Engineer: The target is a tail assembly protein, and the design is a 78-residue minibinder with three helices.

Target sequence: MSRHDEPQDQPRIFMRHARKLGYCKNGSERLAERFGITFEQFLREGYPVAEAVKSANPLLRKAAAVAQQEWDEAHAHGK

Starting binder: SPEARRIFEQLSESLEFLLDMARHYLNAVPDDEYASTAEQIIRLLNEIKPHFEAAGPEALALYREFARIIKRIIRARQ

Computed backbone of the complex, before any changes:
Amino acid sequence: MSRHDEPQDQPRIFMRHARKLGYCKNGSERLAERFGITFEQFLREGYPVAEAVKSANPLLRKAAAVAQQEWDEAHAHGK
Amino acid sequence: SPEARRIFEQLSESLEFLLDMARHYLNAVPDDEYASTAEQIIRLLNEIKPHFEAAGPEALALYREFARIIKRIIRARQ
């Protein structure tokens, strides 16, 4: 699935962000379950950064920071 | 307090994540990727430790138990 088919309404964590941090597929599958979404849904739609930053889980917050940075760079139309 | 319990539980999720990496992902990597993958897991363990220290002695004790298990798994291959 290419990036241009992804939801663009807000910053979201996708598998590429987890992979950049060295997180494995199996761990990401279990993380999706804890959020109440299927892994297929995670791969297609991602997981919102706004929800991820509510967690005290530091590994989830690291992934959220990577996704937020990607979003900010892609949407840097003016500070 | 309920907030402190929620924070503790969410911190614990990070340990479960790293344990899953050690049990499932590390076991699946090729031999030539093993050392770098194991180093990544240890690096992540070190990065999260201060959060457990800040959360108090119960959280730090949980961190130490998981870290011991994860390191044992890492050492068992080879």
């Amino acid at each position: 699935m290419s990036r241009h088919d992804e939801p663009q309404d807000q910053p979201r964590i996708f598998m590429r962000h987890a992979r950049k941090l060295g997180y494995c597929k199996n761990g990401s599958e279990r993380l999706a379950e804890r959020f109440g979404i299927t892994f297929e849904q995670f791969l297609r739609e991602g997981y919102p950064v706004a929800e991820a930053v509510k967690s005290a889980n530091p590994l989830l917050r690291k992934a959220a920071a990577v996704a937020q940075q990607e979003w900010d760079e892609a949407h840097a139309h003016g500070k | 307090s309920p907030e402190a319990r929620r924070i503790f539980e969410q911190l614990s999720e990070s340990l479960e994540f790293l344990l899953d990496m050690a049990r499932h992902y590390l076991n699946a990597v090729p031999d030539d990727e093993y050392a770098s993958t194991a180093e990544q897991i240890i690096r992540l363990l070190n990065e999260i430790k201060p959060h457990f220290e800040a959360a108090g002695p119960e959280a730090l004790a949980l961190y130490r138990e998981f870290a011991r298990i994860i390191k044992r798994i890492i050492r068992a291959r080879q």

Where does the binder sit?

Analyst: Its first two helices cover two stretches of the target. One includes Y23, C24 and L31 alongside positively charged R30 and R34; the other offers nonpolar P58 and L59 near K62. Every structure and effect on binding here is a computed prediction rather than a measurement.

Engineer: Round one is E47D, in helix 2, where the glutamate forms a salt bridge with target K62. How does predicted affinity compare with the start?

Analyst: It matches closely. Aspartate keeps the bridge, so a shorter acid apparently suffices. The starting design remains our template, the best design so far, on which each round builds.

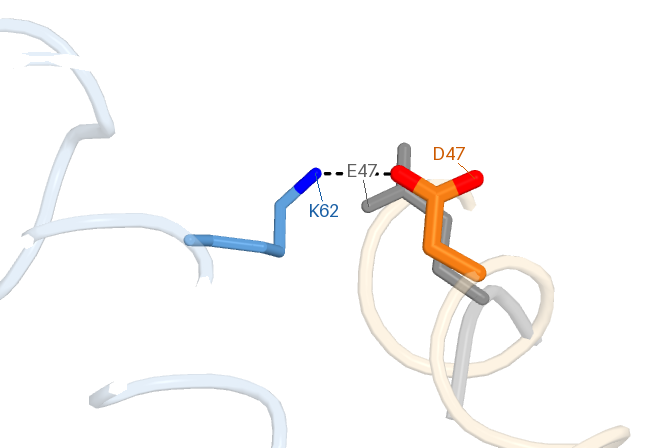
E47D beside target K62, with the old side chain gray, the new one orange and the target blue. Each close-up shows one of several predicted models, with close polar atoms joined by dashes; only those that persist from model to model count as bonds in the text.

Engineer: In helix 1, L18 rests against target L59. Does L18I bring stronger predicted binding?

Analyst: No, predicted binding weakens, so leucine stays. Isoleucine still meets target L59, and the contacts don't explain the loss. Branching nearer the backbone may suit this helix less well.

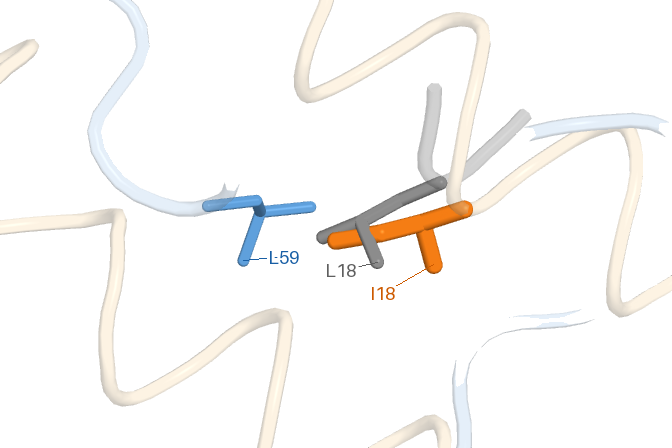
L18I beside target L59.

Engineer: M21V/H24N changes a methionine lying against target Y23 and C24 and a histidine grazing target N26, both in helix 1. A help, a hindrance or neither?

Analyst: A large predicted hindrance, and it is dropped. No reliable bound arrangement emerges. Valine may lack methionine's reach, but the two mutations can't be separated here.

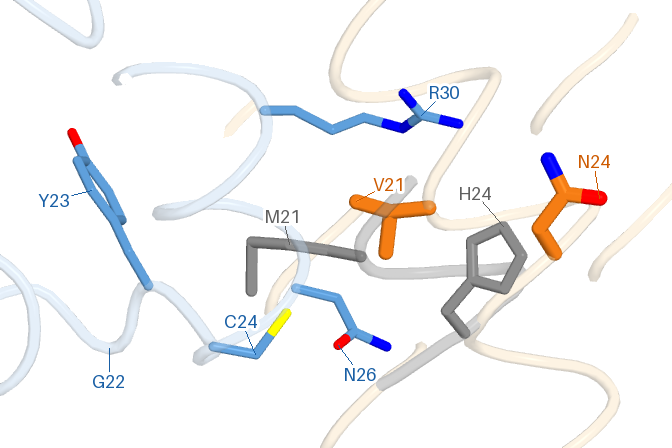
M21V/H24N with target Y23, C24 and N26.

Engineer: S14 in helix 1 touches target P58 and L59, and L44 in helix 2 touches target Y23 and L59. Does S14A/L44F weaken or strengthen the grip?

Analyst: It greatly weakens the predicted grip, so the template stands. The binder's placement becomes uncertain. Phenylalanine might crowd the interface, though this pair alone can't establish that.

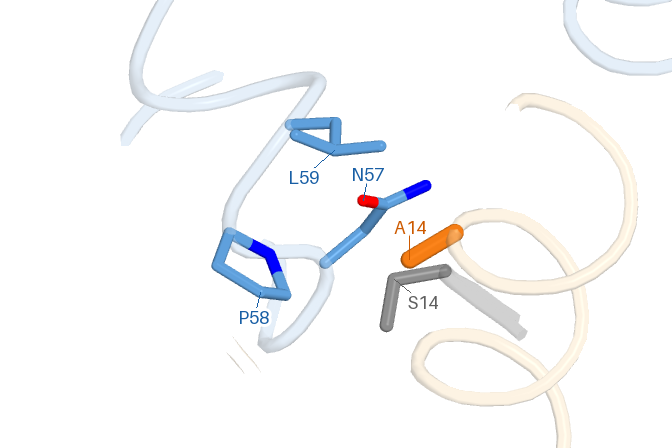
S14A with target N57, P58 and L59.

Engineer: Q40, in helix 2, hydrogen bonds to the backbone of target L21. How does Q40L look for binding?

Analyst: Promising: predicted binding improves, and Q40L enters the template. Leucine gives up the hydrogen bond and settles against target G22. Covering that loop with a nonpolar side chain may be worth more than a bond that competes with water.

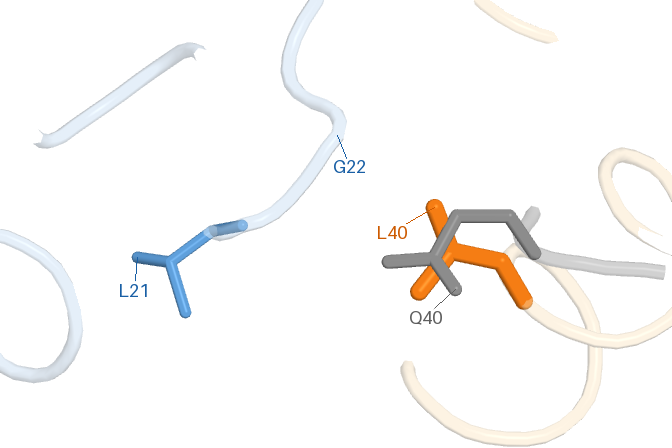
Q40L with target L21 and G22.

Engineer: Next is F17I/M21Y/E47D. In helix 1, F17 contacts target Y23, G27, L31 and L59, while M21 now only brushes target G22 and C24. E47 pairs with target K62. How does this variant compare with the template?

Analyst: It falls far short in predicted affinity and is discarded. I17 keeps only target L31 and L59, while Y21 covers target Y23, C24 and G27. D47 keeps its bridge, D20 gains packing against target R30, and I48 loses target L59. Shrinking one side chain and enlarging its neighbor may shift how the helices sit.

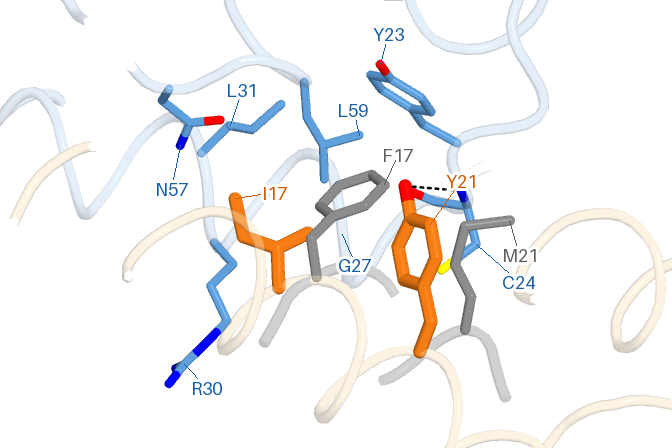
F17I and M21Y with target Y23, C24, G27, L31 and L59.

Engineer: I7, early in helix 1, grazes target A56, and F17 still spans target Y23, G27, L31 and L59. Does I7Y/F17I bring stronger predicted binding?

Analyst: No, it is predicted to weaken, and neither mutation is kept. Y7 rests on target A56, E13 gains a hydrogen bond to target N57, and E16 reaches target R30. But I17 again misses target Y23, which may outweigh those gains, although the tyrosine could share the blame.

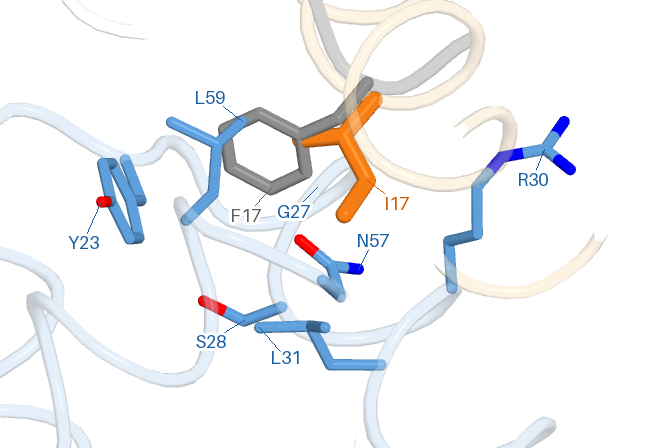
F17I with target Y23, G27, L31 and L59.

Engineer: E13Y/D20L replaces two helix 1 acids. E13 lies along target R34 and forms a salt bridge with it, and D20 bridges to target R30. What is the verdict?

Analyst: A severe hindrance to predicted binding, so both acids stay. There is no dependable complex to inspect. Removing both negative charges opposite the arginines is a plausible cause, as is tyrosine's bulk.

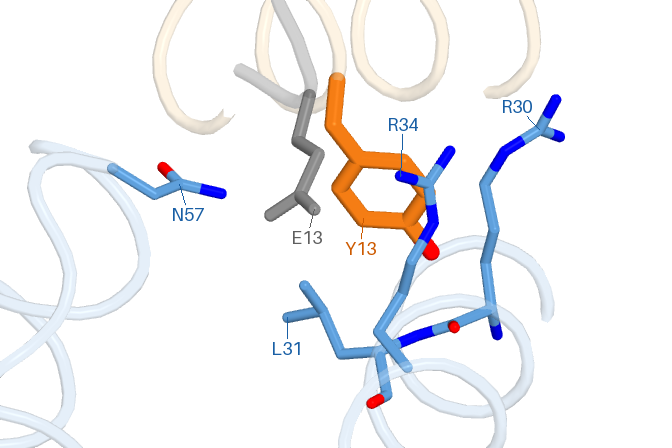
E13Y overlaid on the earlier design's pose, with target R30, L31, R34 and N57.

Engineer: Q10 in helix 1 contacts target S55 and A56, hydrogen bonding to the latter's backbone. F17 sits against target Y23, G27, L31 and L59. Does Q10G/F17L loosen or tighten the grip?

Analyst: It tightens the predicted grip, and both join the template. G10 only skims target A56 and N57, while L17 holds target Y23, L31 and L59. R6 gains a hydrogen bond to the backbone of target K54, I7 meets target A56, and E16 meets target R30, though L44 leaves target L59. Glycine may let the helix settle closer while leucine preserves the tyrosine contact that isoleucine lost, but neither earns the credit alone.

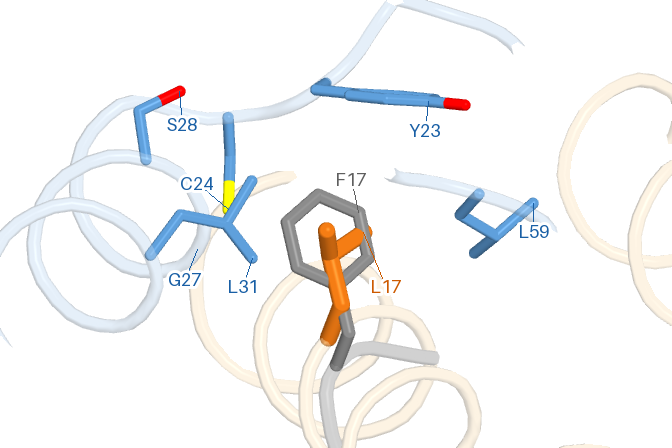
F17L with target Y23, L31 and L59.

Engineer: H24 now leans on target N26 and hydrogen bonds to it. How does H24D look?

Analyst: Poor; predicted binding deteriorates, and the template is unchanged. Aspartate makes the same kinds of contact with target N26, so they offer no clear explanation.

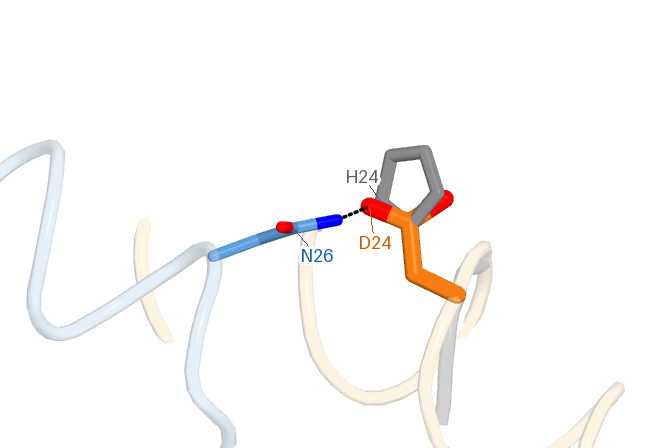
H24D beside target N26.

Engineer: L44 now rests against target K62, while R64 in helix 3 has no lasting target contact. How does L44N/R64D compare with the template?

Analyst: Its computed affinity falls far below, and it is set aside. N44 touches target L59 and hydrogen bonds to target K62 and the backbone of target L21. M21 gains target G22, and D64 stays out of contact. The new bonds may not repay the cost of stripping water from asparagine, though the charge reversal could also matter.

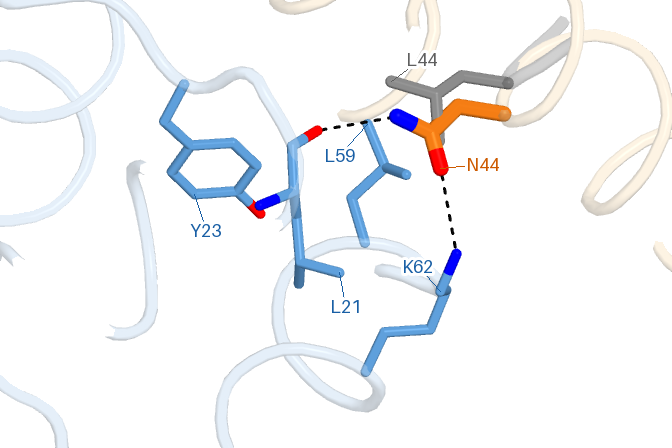
L44N with target L21, Y23, L59 and K62.

Engineer: P2A/L44N/I69R replaces that same leucine against target K62, plus residues in helices 1 and 3 that make no regular target contact. Does stronger predicted binding result?

Analyst: No, modelled binding weakens sharply, and none is kept. N44 repeats its previous contacts, while A2 and R69 stay off the target. M21 trades target C24 for G22, L17 loses target L59, and E16 loses target R30. Two large losses sharing L44N suggest a need for a nonpolar residue there, although neither round isolates it.

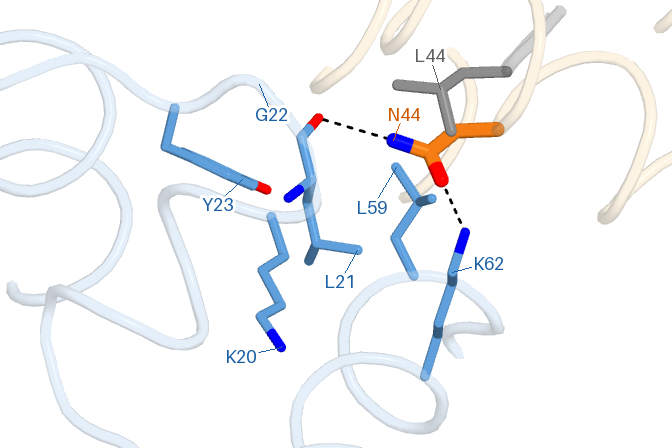
L44N with target L21, G22, Y23, L59 and K62.

Engineer: In helix 1, I7 meets target A56 and L11 meets target P58. Is I7Y/L11F a help, a hindrance or neither?

Analyst: A major hindrance in the prediction, so the template holds. The binder finds no convincing placement. Two aromatic rings may be too bulky for this close approach to the target.

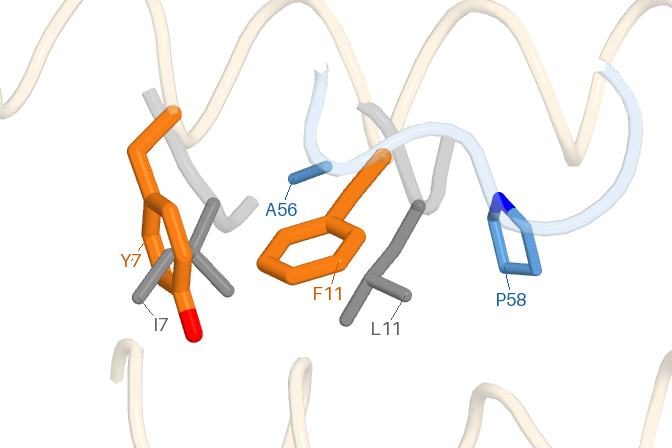
I7Y/L11F with target A56 and P58.

Engineer: A76, in helix 3, makes no consistent contact with the target. Does A76L weaken or strengthen the grip?

Analyst: Neither; the predicted grip is essentially unchanged, and alanine stays. Leucine doesn't engage the target either, which probably explains it.

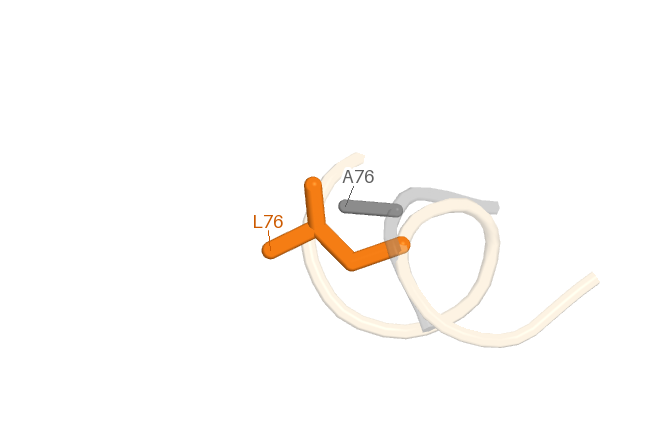
A76L, with no target residue near enough to draw.

Engineer: M21 lies against target Y23 and C24 in this template. How does M21I look?

Analyst: Very poor; predicted binding drops steeply, so methionine stays. Isoleucine only brushes target C24 and G27. The losses spread along the helix: I7 leaves target A56, E16 leaves target R30, and L17 leaves target Y23. Methionine's long, flexible chain seems to fit where branched or bulky ones don't, consistent with the valine and tyrosine variants.

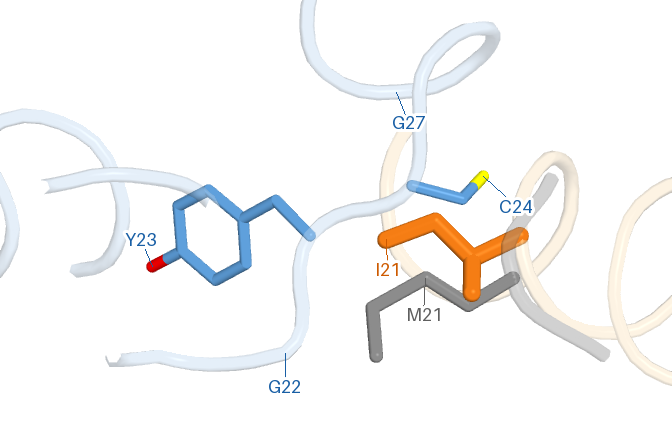
M21I with target G22, Y23, C24 and G27.

Engineer: S14 sits against target P58 and L59, and Y25, late in helix 1, against target C24. How does S14Y/Y25L compare with the template?

Analyst: It falls far short in expected affinity and is dropped. The complex is too uncertain to assign contacts. Tyrosine may not fit in serine's space, and losing the ring at binder position 25 may also cost something.

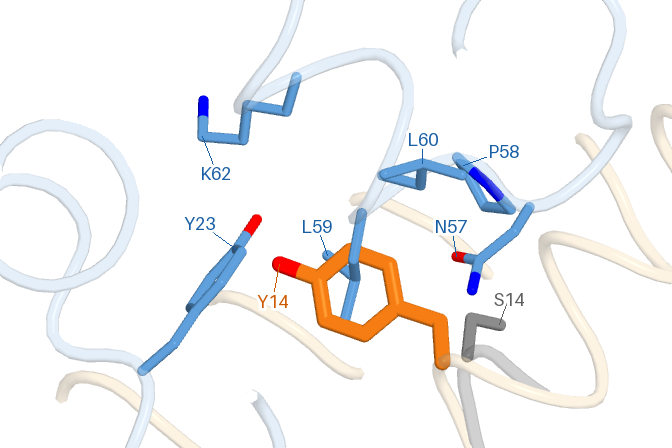
S14Y overlaid on the earlier design's pose, with target Y23, P58 and L59.

Engineer: Now E13Q/H24D/H51D. E13 lies along target R34 in a salt bridge, H24 touches and hydrogen bonds to target N26, and H51 in helix 2 rests on target P58. Does this bring stronger predicted binding?

Analyst: Yes, stronger binding is predicted, and all three enter the template. Q13 stays against target R34 without the bridge. D24 keeps its contacts with target N26 and adds target C24. D51 keeps target P58 and forms a salt bridge with target R61. Y25 gains hydrogen bonds to the backbone of target G22 and Y23, and settles against that glycine as L40 leaves it. Since H24D alone was unfavorable, the gain probably depends on its partners, perhaps through the new salt bridge.

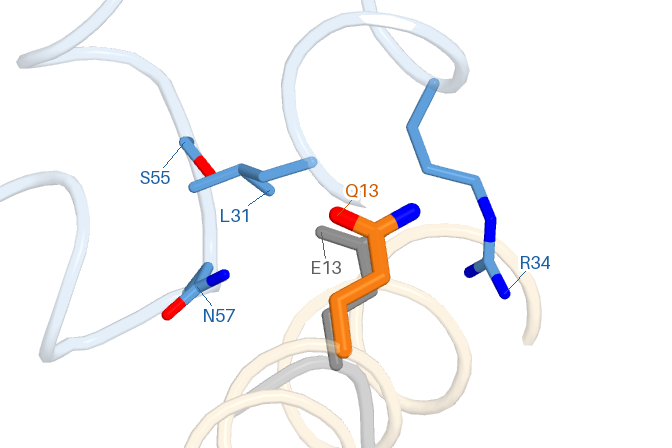
E13Q with target L31, R34, S55 and N57.

Engineer: G10 skims target A56 and N57, and S14 still touches target P58 and L59. What is the verdict on G10A/S14F?

Analyst: A large predicted hindrance, and neither is kept. No trustworthy binding position appears. As with tyrosine, a ring at binder position 14 probably crowds the target, though the added methyl at position 10 may contribute.

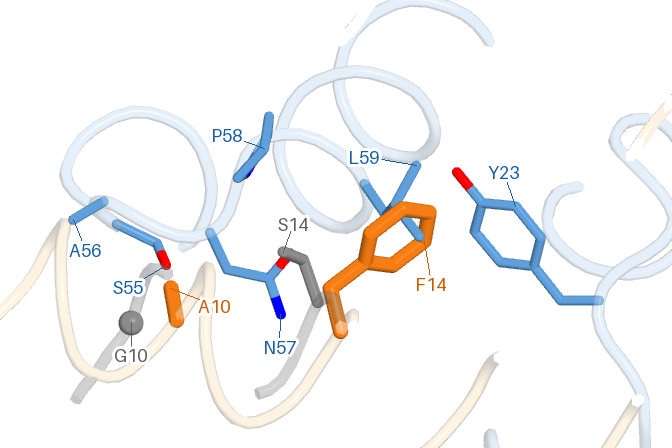
G10A/S14F overlaid on the earlier design's pose, with target A56, N57, P58 and L59.

Engineer: S14A alone removes the hydroxyl from that serine against target P58 and L59. Does it weaken or strengthen the grip?

Analyst: Neither; the modelled grip is about the same, so serine stays. Alanine keeps both contacts, and E47 adds packing against target K62. Small size seems to matter more than the hydroxyl. That casts suspicion on L44F in the earlier S14A/L44F pair, although the template has since changed.

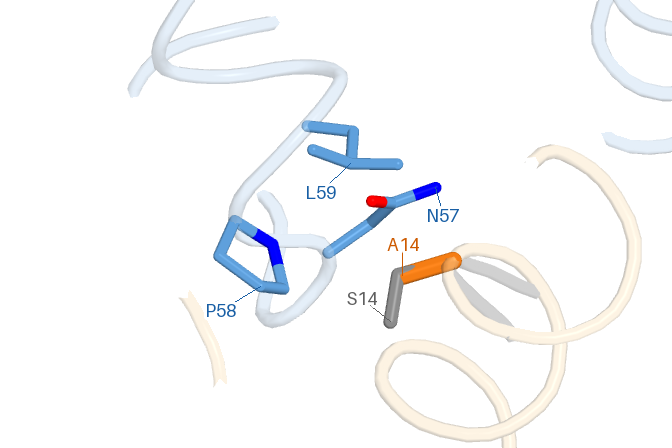
S14A with target N57, P58 and L59.

Engineer: Which design comes out best overall?

Analyst: The one carrying Q10G/E13Q/F17L/H24D/Q40L/H51D. It is predicted to bind far better than the start, with a confidently modelled interface.

Its sequence is: SPEARRIFEGLSQSLELLLDMARDYLNAVPDDEYASTAELIIRLLNEIKPDFEAAGPEALALYREFARIIKRIIRARQ

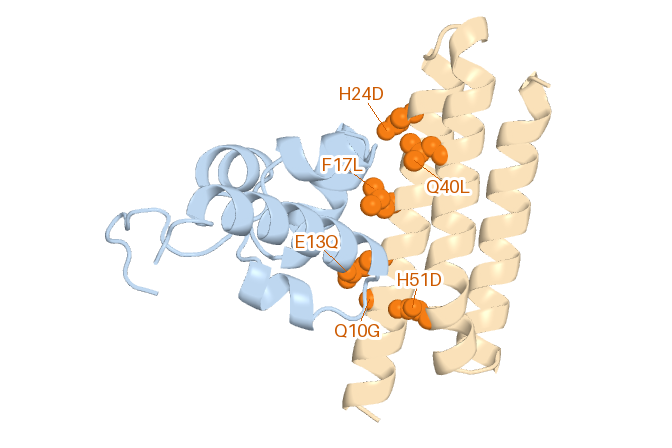
The final complex, with the target pale blue, the binder pale orange and side chains that differ from the start as orange spheres.

Engineer: So what does this target want from a binder?

Analyst: The predictions favor a closely fitted nonpolar center, with binder L17, L18 and I48 against target L59, and binder L17 and M21 against target Y23. Shape matters: isoleucine fares worse at binder position 18, far worse at 21, and poorly in both combinations at 17. Position 14 suits a small residue, serine or alanine, and position 44 does best with leucine. Leucine is also favored at 40, though its target contact doesn't persist.

Around that center, they favor acids facing the target's positive charges: E16 with target R34, D20 with target R30, D51 with target R61, and either acid at 47 with target K62. Binder R6 and Y25 hydrogen bond to the target backbone, and D24 to target N26. The support for binder G10, Q13, L17, D24 and D51 comes only from combinations, so they are best kept with their partners.

The predictions argue against replacing binder M21 and, on the evidence of combined mutations, against aromatic rings at 7 or 14, asparagine or phenylalanine at 44, and swapping the acids at 13 and 20 together for hydrophobic side chains.